The starting design is a 122-residue nanobody (VHH) against a DUF1486 family protein, and the modelling cannot say with confidence where it sits on that target. All structures and shifts in binding described here are computed, and none has been checked by experiment.

Target sequence: MTDYAERVHEYYDAVDADRIDDLLDLFADDVVYDRPGQPPIEGKAELEAFYREGRPLEDGSHTVHDVLVDGSRAAVRGTFSGVQDGEDVEFGFADVHVFEDGRIAERYTYTDRDTV

Starting nanobody: EVQLQASGGGFVQPGGSLRLSCAASGATLGNANIGWFRQAPGKEREFVSAIVEFYVVSHYYADSVKGRFTISRDNSKNTVYLQMNSLRAEDTATYYCAWGNFFGGKITPAYWGQGTQVTVSS

In silico complex, binder last:
């Protein structure tokens, strides 16, 4: 049974708890993670490097406000709070997770800090 | 498509200053990780400086340029600058800007701009 809403919550729990091995297991080997203004992260090796060394965020906590599932796609609206370079940061975000074979194959992140 | 253009190079005496510009079209640089790299003849391209956006802006510098170079961004002009002060002969190189991802404490460029020549000589 595939409950994509449950998978989405597992993602945020794992990343907030810094359980990187559990986090990476949620993704497909050929994952694409795309963020505005950045080149896509492609493949699990690049994704692992991103989560272990490429995120300067500390003490992160995601508050999930909405999860909307349609087929193999889950859209999330939430708020992140944490620390970057010793400063408290807080922002609103929206994520889209696209699942294939029960794993996240595509992920898109948008924040209220993106330029319009 | 993203297009980057580096400019502002030239000839300068040791101790002098130059400001390089990296202008972009096809993307908004406000969230972009932009790096400066340089390549001297016969050497590998090496990292110089980066501006990294993870909700607050972080600035990174190679040890060889810390205290002398400053990276900055002007979003109204969609441009990243590298202010180079106290230039030395070993700073002579072709300088490139690149748009990339921040991995393992470094930027891995996906797109390169055209290079601009900096020559520091008496």
């Amino acid at each position: 049974m595939t409950d994509y809403a449950e998978r989405v919550h597992e993602y945020y729990d794992a990343v907030d708890a810094d359980r990187i091995d559990d986090l990476l297991d949620l993704f497909a080997d050929d994952v694409v993670y795309d963020r505005p203004g950045q080149p896509p992260i492609e493949g699990k090796a690049e994704l692992e490097a991103f989560y272990r060394e490429g995120r300067p965020l500390e003490d992160g906590s995601h508050t999930v406000h909405d999860v909307l599932v349609d087929g193999s796609r889950a859209a999330v609206r939430g708020t992140f709070s944490g620390v970057q370079d010793g400063e408290d940061v807080e922002f609103g975000f929206a994520d889209v997770h696209v699942f294939e074979d029960g794993r996240i194959a595509e992920r898109y992140t948008y924040t209220d800090r993106d330029t319009v | 498509e993203v297009q980057l253009q580096a400019s502002g190079g030239g000839f300068v005496q040791p101790g002098g200053s130059l400001r390089l510009s990296c202008a972009a079209s096809g993307a908004t640089l406000g969230n972009a990780n932009i790096g400066w790299f340089r390549q001297a003849p016969g050497k590998e391209r090496e990292f110089v400086s980066a501006i990294v956006e993870f909700y607050v802006v972080s600035h990174y510098y190679a040890d060889s340029v810390k205290g002398r170079f400053t990276i900055s961004r002007d979003n109204s002009k969609n441009t990243v600058y590298l202010q180079m002060n106290s230039l030395r002969a070993e700073d002579t190189a072709t300088y490139y800007c690149a748009w990339g991802n921040f991995f393992g404490g470094k930027i891995t460029p996906a797109y390169w701009g055209q290079g601009t020549q900096v020559t520091v000589s008496s």

Residues are numbered sequentially along each chain, without an antibody numbering scheme. Each mutant is built on and compared with the reference, meaning the best design so far.

## Mutant 1: positions 54 and 100

With p.Phe54Leu in CDR2 and p.Gly100Asn in CDR3, the binder's predicted affinity falls. The first removes an aromatic ring and the second replaces a flexible glycine, but neither design docks reliably, so no contacts explain the drop. The starting design remains the reference.

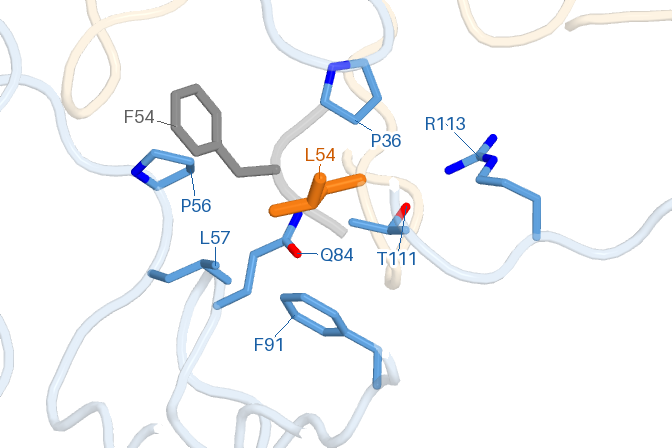
Binder change p.Phe54Leu, with the old side chain gray, the new one orange, and target residues including Pro56, Leu57 and Phe91 blue. Dashes in these pictures mark polar contacts in a single prediction; some don't hold up in repeat predictions, and the text doesn't count them.

## Mutant 2: positions 56 and 57

For p.Val56Asn and p.Val57Pro in CDR2, predicted binding improves on the reference. The nanobody now has a defined pose: its Asn56 backbone hydrogen-bonds to target Gln84, and its Pro57 grazes target Gln84 and Asp85. Proline may stiffen the loop in a useful shape, although the two contributions cannot be separated. Both changes carry forward.

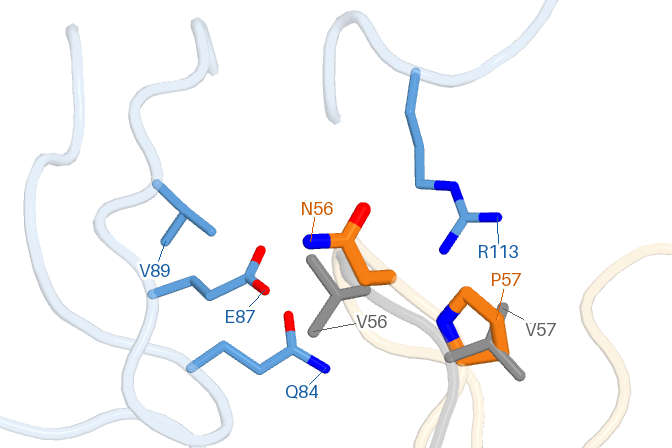
Changes p.Val56Asn and p.Val57Pro, with target Gln84, Glu87, Val89 and Arg113.

## Mutant 3: positions 32 and 56

After p.Ala32Pro in CDR1 and p.Asn56Ile, the modelled interface is about as stable as before. Binder Pro32 brushes target Gly37 and Gln38 just as alanine does. Ile56 keeps the backbone bond to target Gln84 and adds packing against it. Binder Tyr55 also gains a backbone bond to Gln84, while binder Asn31 loses its hydrogen bond to target Asp114. Gains and losses may cancel, and neither change is kept.

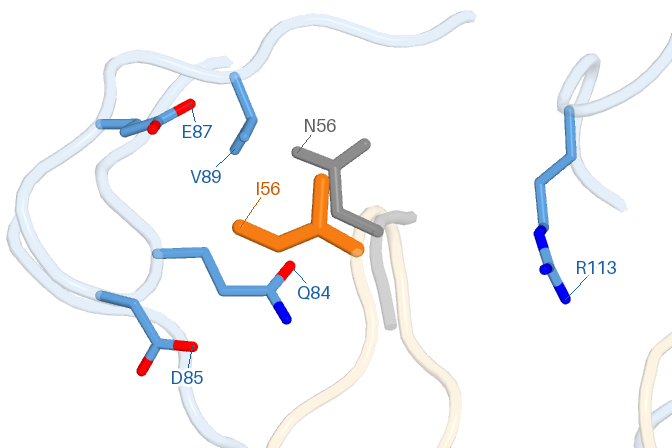
Change p.Asn56Ile, with target Gln84, Asp85 and Glu87.

## Mutant 4: positions 101 and 105

Given p.Asn101Val and p.Gly105His in CDR3, the nanobody is expected to bind much less readily. In the reference, Asn101 hydrogen-bonds to target Arg35 and the backbone of target Pro39, while Gly105 skims target Glu53. Valine's side chain cannot make those bonds, and histidine may crowd the loop. The mutant has no dependable pose and is dropped.

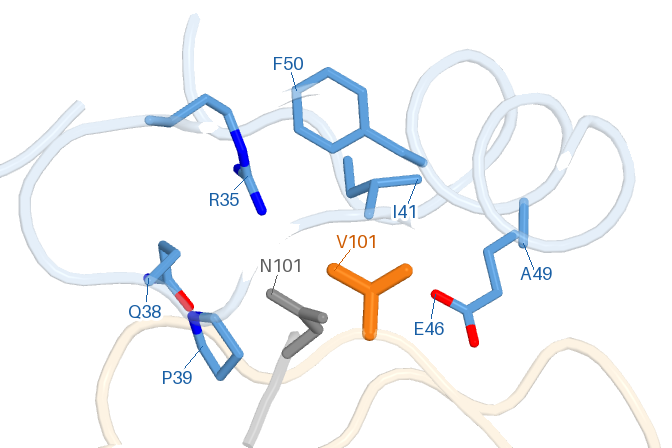
Change p.Asn101Val, with target Arg35, Pro39 and Ile41.

## Mutant 5: positions 31, 58 and 101

The combination of p.Asn31Glu, p.Ser58Gln and p.Asn101Leu has far lower predicted affinity than the reference. All three original residues make hydrogen bonds: Asn31 to target Gln38 and Asp114, Ser58 to target Gln84 and Asp85, and Asn101 to target Arg35 and Pro39. The pose becomes uncertain, as in mutant 4, which hints that position 101 needs its polar amide. Glutamate near Asp114 could also add repulsion. The reference stands.

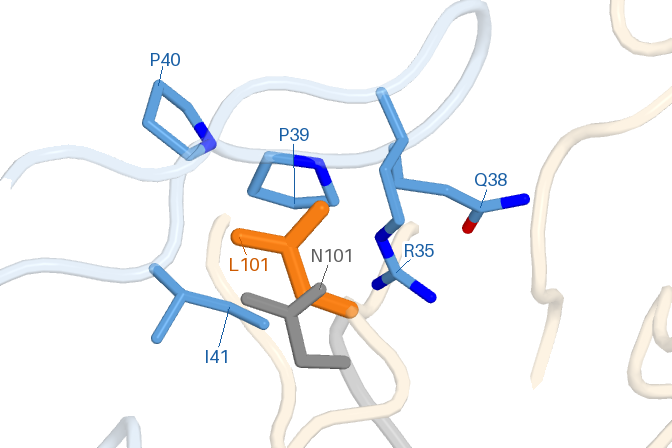
Change p.Asn101Leu laid onto the earlier pose, with target Arg35, Pro39 and Pro40.

## Mutant 6: positions 29, 32 and 103

Together, p.Leu29Phe, p.Ala32Pro and p.Phe103Leu seem to help predicted binding. Binder Leu29 has no steady contact, whereas Phe29 forms a backbone-to-backbone hydrogen bond with target Gly37. Pro32 still touches the target only lightly. Leu103 keeps the packing on target Ile41 and Phe50 and trades Ala49 for Glu46.

Elsewhere, binder Asn101 gains a bond to the backbone of target Pro40, and binder Asn31 loses its bond to target Asp114. The smaller leucine may let CDR3 seat better, though no change is isolated. All three enter the reference.

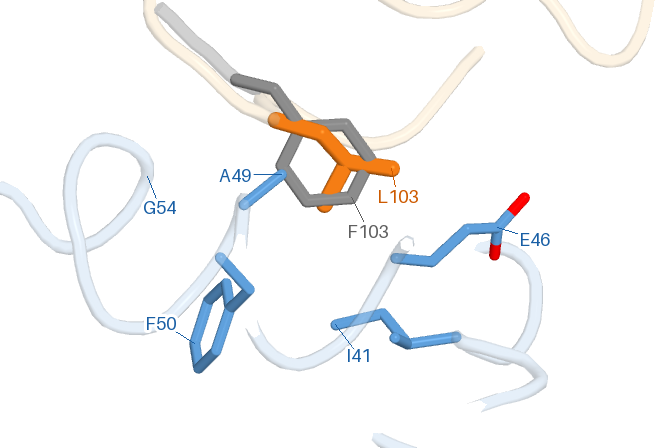
Change p.Phe103Leu, with target Ile41, Glu46, Ala49 and Phe50.

## Mutant 7: positions 55 and 58

Should the binder carry p.Tyr55Gln and p.Ser58Thr, its affinity is predicted to fall. Tyr55 lies against target Val89, Phe91 and Arg113. Glutamine keeps the last two and adds a hydrogen bond to target Thr111, but loses Val89. Thr58 bonds to target Gln84 but misses Asp85, which serine reaches. The new bond apparently does not repay these losses, so both changes are discarded.

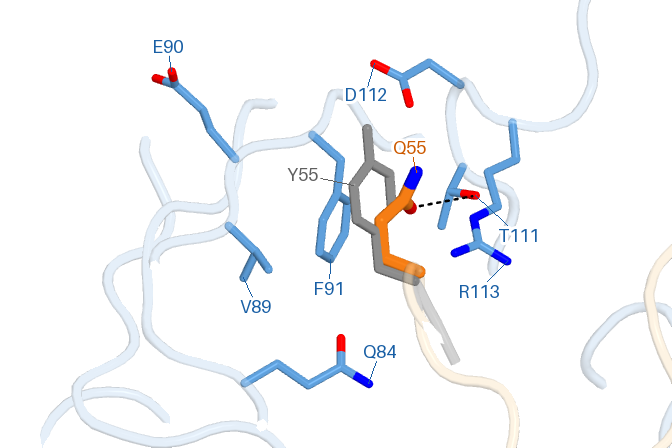
Change p.Tyr55Gln, with target Val89, Phe91, Thr111 and Arg113.

## Mutant 8: positions 99 and 103

With p.Trp99Val and p.Leu103Tyr, computed binding deteriorates sharply. Trp99 covers target Gly37, Gln38 and Pro39 and hydrogen-bonds to the Gly37 backbone, while valine reaches only Pro39. Tyr103 rests on target Ala49 and Phe50, giving up Ile41 and Glu46, and binder Asn101 loses its bond to target Pro40. The larger, hydroxyl-bearing ring may displace CDR3, or valine may be too short. Neither is kept.

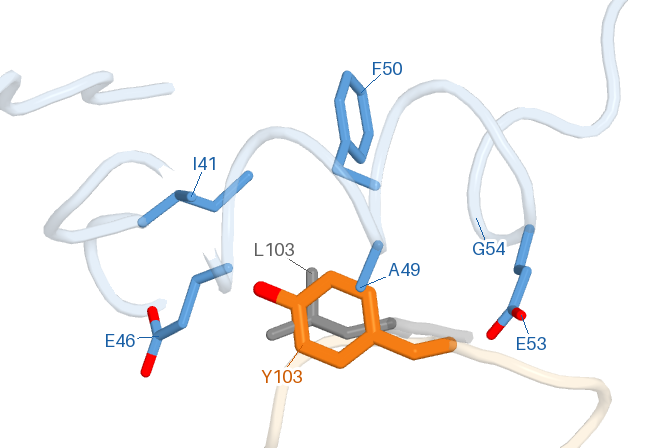
Change p.Leu103Tyr, with target Ile41, Glu46, Ala49 and Phe50.

## Mutant 9: positions 29, 33 and 57

The interface after p.Phe29Leu, p.Asn33Gln and p.Pro57His is predicted to be far less stable. In the reference, Asn33 holds target Gln38 through packing and both backbone and side-chain hydrogen bonds, a geometry that glutamine's extra methylene could spoil. The mutant also replaces Phe29, bonded to target Gly37, and the rigid Pro57 beside target Gln84 and Asp85. Without a trustworthy pose, the cause stays open. The reference is unchanged.

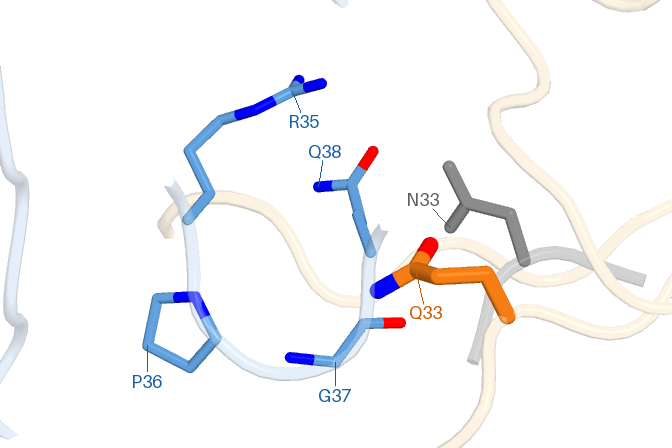
Change p.Asn33Gln, with target Arg35, Pro36, Gly37 and Gln38.

## Mutant 10: positions 99 and 108

Carrying p.Trp99Met and p.Thr108Val, the nanobody is expected to bind more readily. Met99 retains the packing on target Pro39 but gives up tryptophan's contacts with Gly37 and Gln38. Binder position 108 has no steady contact before or after, so the contacts do not explain the gain. Valine at 99 sheds the same contacts in mutant 8, suggesting that their loss alone does not account for that decline. Met99 and Val108 both carry forward.

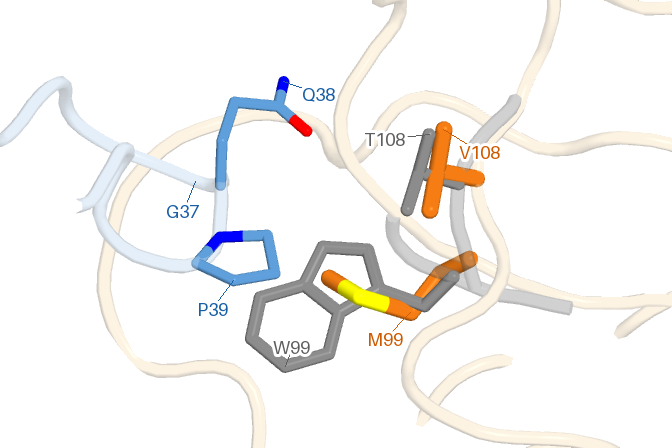
Changes p.Trp99Met and p.Thr108Val, with target Gly37, Gln38 and Pro39.

## Mutant 11: positions 29, 58 and 103

For p.Phe29Leu, p.Ser58Ile and p.Leu103Pro, computed affinity is much lower than the reference's. Phe29 now engages target Pro36 as well as Gly37, and Ser58 touches target Pro56 while bonding to Gln84 and Asp85. Isoleucine has no hydroxyl for those bonds, and proline could bend the loop that presents Leu103 to target Ile41, Glu46 and Phe50. The mutant cannot be placed reliably and is set aside.

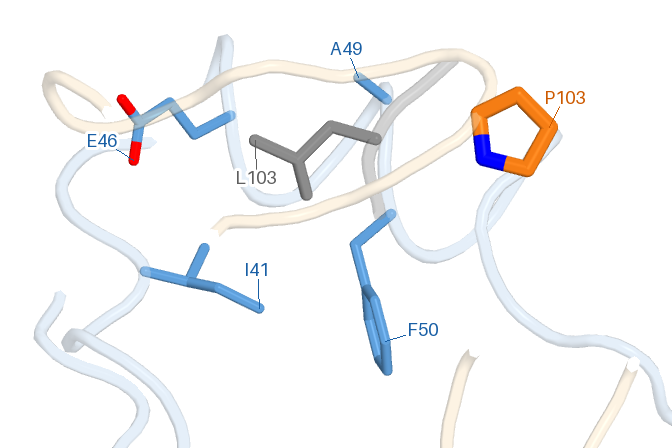
Change p.Leu103Pro laid onto the earlier pose, with target Ile41, Glu46 and Phe50.

## Mutant 12: positions 53 and 99

Pairing p.Glu53Thr with p.Met99Phe seems to hurt predicted binding badly. Binder Glu53 lightly touches target Gln38 and Arg113, and threonine makes no lasting contact. Phe99 extends the packing from target Pro39 to Gly37 and Gln38, and the pose shifts.

Binder Pro32 and Asn33 gain contacts with target Gly37, but binder Asn31 and Asn33 lose their backbone bonds to target Gln38. Binder Phe54 trades target Phe50 for Phe91. The added packing appears to be a poor exchange for the original alignment, and the reference stays.

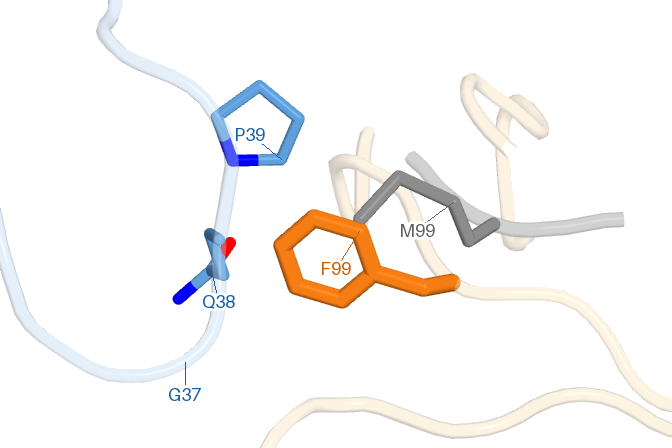
Change p.Met99Phe, with target Gly37, Gln38 and Pro39.

## Mutant 13: positions 56 and 102

If the binder carries p.Asn56Ser and p.Phe102Ile, its predicted affinity falls steeply. Ser56 keeps the backbone bond to target Gln84, and Ile102 rests on target Gly54 as phenylalanine does. Binder Glu53 and Phe54 even gain packing on target Thr115 and Val116, respectively. These contacts do not explain the loss, though a flat ring may cover glycine's exposed backbone better than a branched chain. Both changes are dropped.

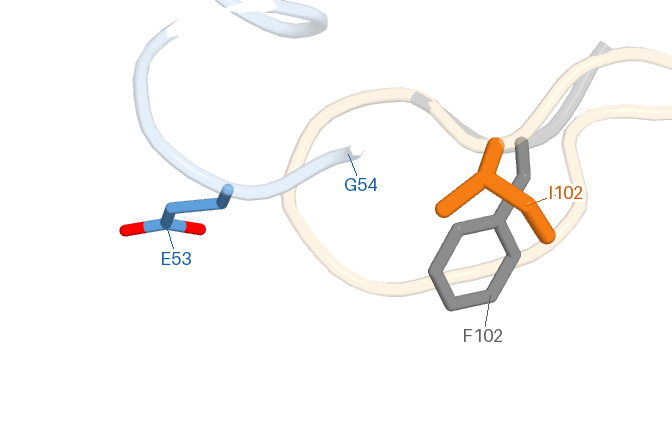
Change p.Phe102Ile, with target Glu53 and Gly54.

## Mutant 14: positions 33 and 54

With p.Asn33Asp and p.Phe54Val, modelled binding deteriorates greatly, and no clear pose remains. Aspartate adds a charge and removes a hydrogen-bond donor where Asn33 meets target Gln38. Valine is probably too small to span target Phe50, Arg55, Pro56 and Leu57 as Phe54 does. Either could be responsible, and the reference keeps both original residues.

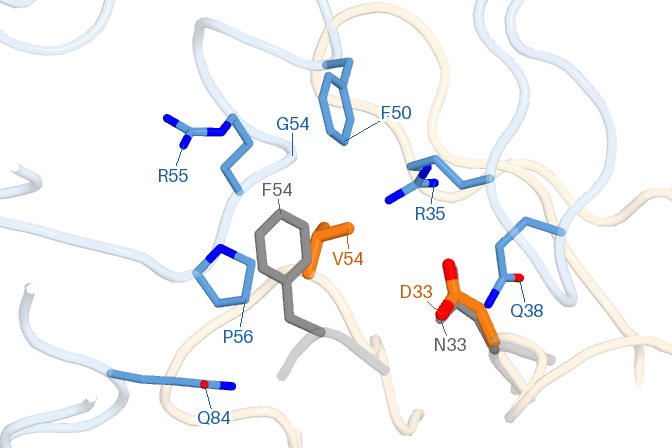
Changes p.Phe54Val and p.Asn33Asp laid onto the earlier pose, with target Gln38, Phe50, Arg55 and Pro56.

## Mutant 15: positions 32, 57 and 103

After p.Pro32Ala, p.Pro57Val and p.Leu103Phe, all returns to starting residues, the predicted interface is much less stable. Pro32 only grazes target Gly37 and Gln38, as Pro57 does target Gln84 and Asp85, so any benefit from them probably lies in loop shape. Phenylalanine may also fit less well than leucine against target Ile41, Glu46 and Phe50. The mutant's placement is uncertain, and the reference holds.

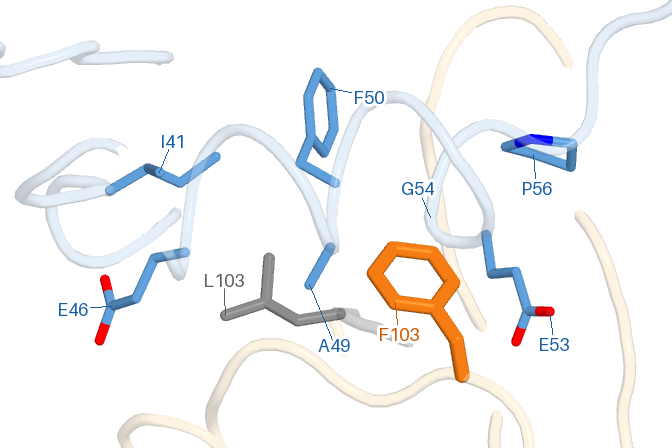
Change p.Leu103Phe laid onto the earlier pose, with target Ile41, Glu46, Ala49 and Phe50.

## Mutant 16: positions 32 and 55

Given p.Pro32Glu and p.Tyr55Leu, the nanobody is expected to bind far less readily. Glutamate puts a flexible, charged residue where proline borders target Gly37 and Gln38. Leucine removes the ring that lies against target Phe91 and Arg113, both natural partners for an aromatic side chain. No convincing pose emerges to distinguish these explanations, and neither change is kept.

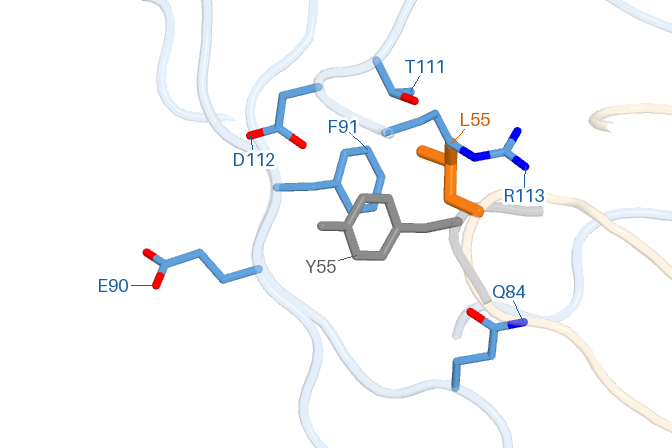
Change p.Tyr55Leu laid onto the earlier pose, with target Phe91, Thr111 and Arg113.

## Mutant 17: positions 31 and 103

The mutant with p.Asn31Arg and p.Leu103Phe has far lower predicted affinity than the reference. Locally, both changes add contacts. Arg31 keeps the backbone bond to target Gln38 and forms a salt bridge with target Asp114, while Phe103 adds target Ala49 to leucine's partners.

However, binder Gly104 and Gly105 lose their backbone-to-backbone bonds with target Ala49 and Glu53. A plausible reading is that the bulkier ring pushes the neighbouring glycines off the target, though arginine's role cannot be excluded. Both changes are rejected.

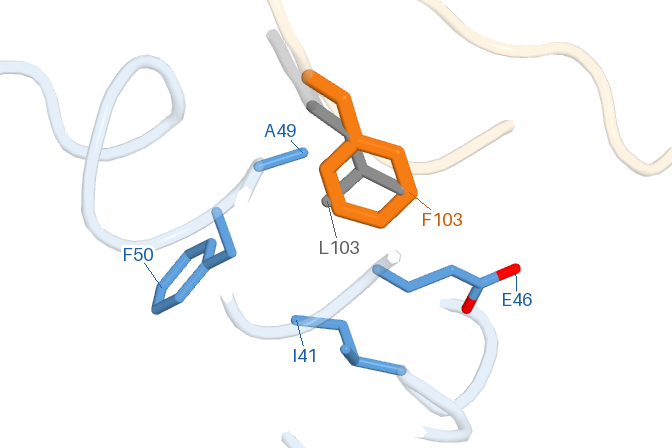
Change p.Leu103Phe, with target Ile41, Glu46, Ala49 and Phe50.

## The final design and what the target favors

The best design overall is mutant 10, which carries p.Leu29Phe, p.Ala32Pro, p.Val56Asn, p.Val57Pro, p.Trp99Met, p.Phe103Leu and p.Thr108Val. Its predicted binding is far better than the starting design's, with moderate confidence in the modelled interface.

Final sequence: EVQLQASGGGFVQPGGSLRLSCAASGATFGNPNIGWFRQAPGKEREFVSAIVEFYNPSHYYADSVKGRFTISRDNSKNTVYLQMNSLRAEDTATYYCAMGNFLGGKIVPAYWGQGTQVTVSS

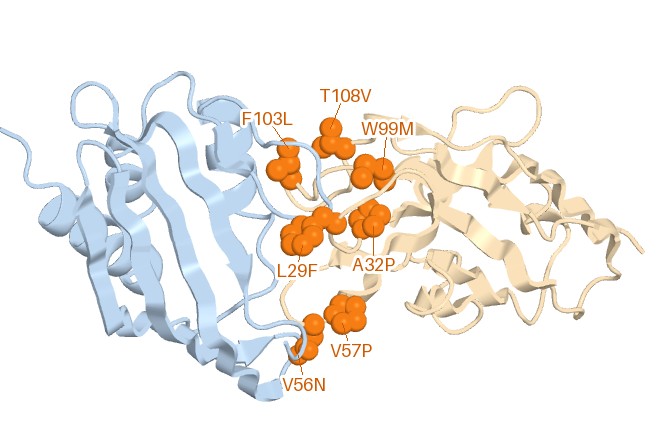
The final complex, with the target pale blue, the binder pale orange, and side chains that differ from the start as orange spheres.

The predictions favor a binder that grips the target's Arg35 to Ile41 loop with well-placed hydrogen bonds. In CDR1, the Phe29 backbone pairs with target Gly37, while Asn31 and Asn33 hold target Gln38. In CDR3, Asn101 bonds to target Arg35 and the Pro39 and Pro40 backbone, and binder Met99 and Ala110 lie against that same Pro39. Short, neutral amides look preferable at binder positions 33 and 101.

Around that loop, the models favor aromatic binder residues: Phe54 against target Phe50 and Arg55 to Leu57, Tyr55 against target Phe91 and Arg113, and Phe102 over target Gly54. Binder position 103 appears to suit the more compact leucine, with Gly104 and Gly105 close enough to pair with the target backbone. In CDR2, the small hydroxyl of Ser58 reaches target Gln84 and Asp85, supported by the Asn56 backbone and perhaps by the stiffness of Pro57.

The predictions argue against hydrophobic replacements for binder Asn101, larger residues at 58, loss of the rings at 54, 55 and 102, and a ring at 103. Every mutant combines changes, so these preferences remain inferences. Added side-chain contacts do not guarantee better predicted binding here, especially when backbone hydrogen bonds are lost in exchange.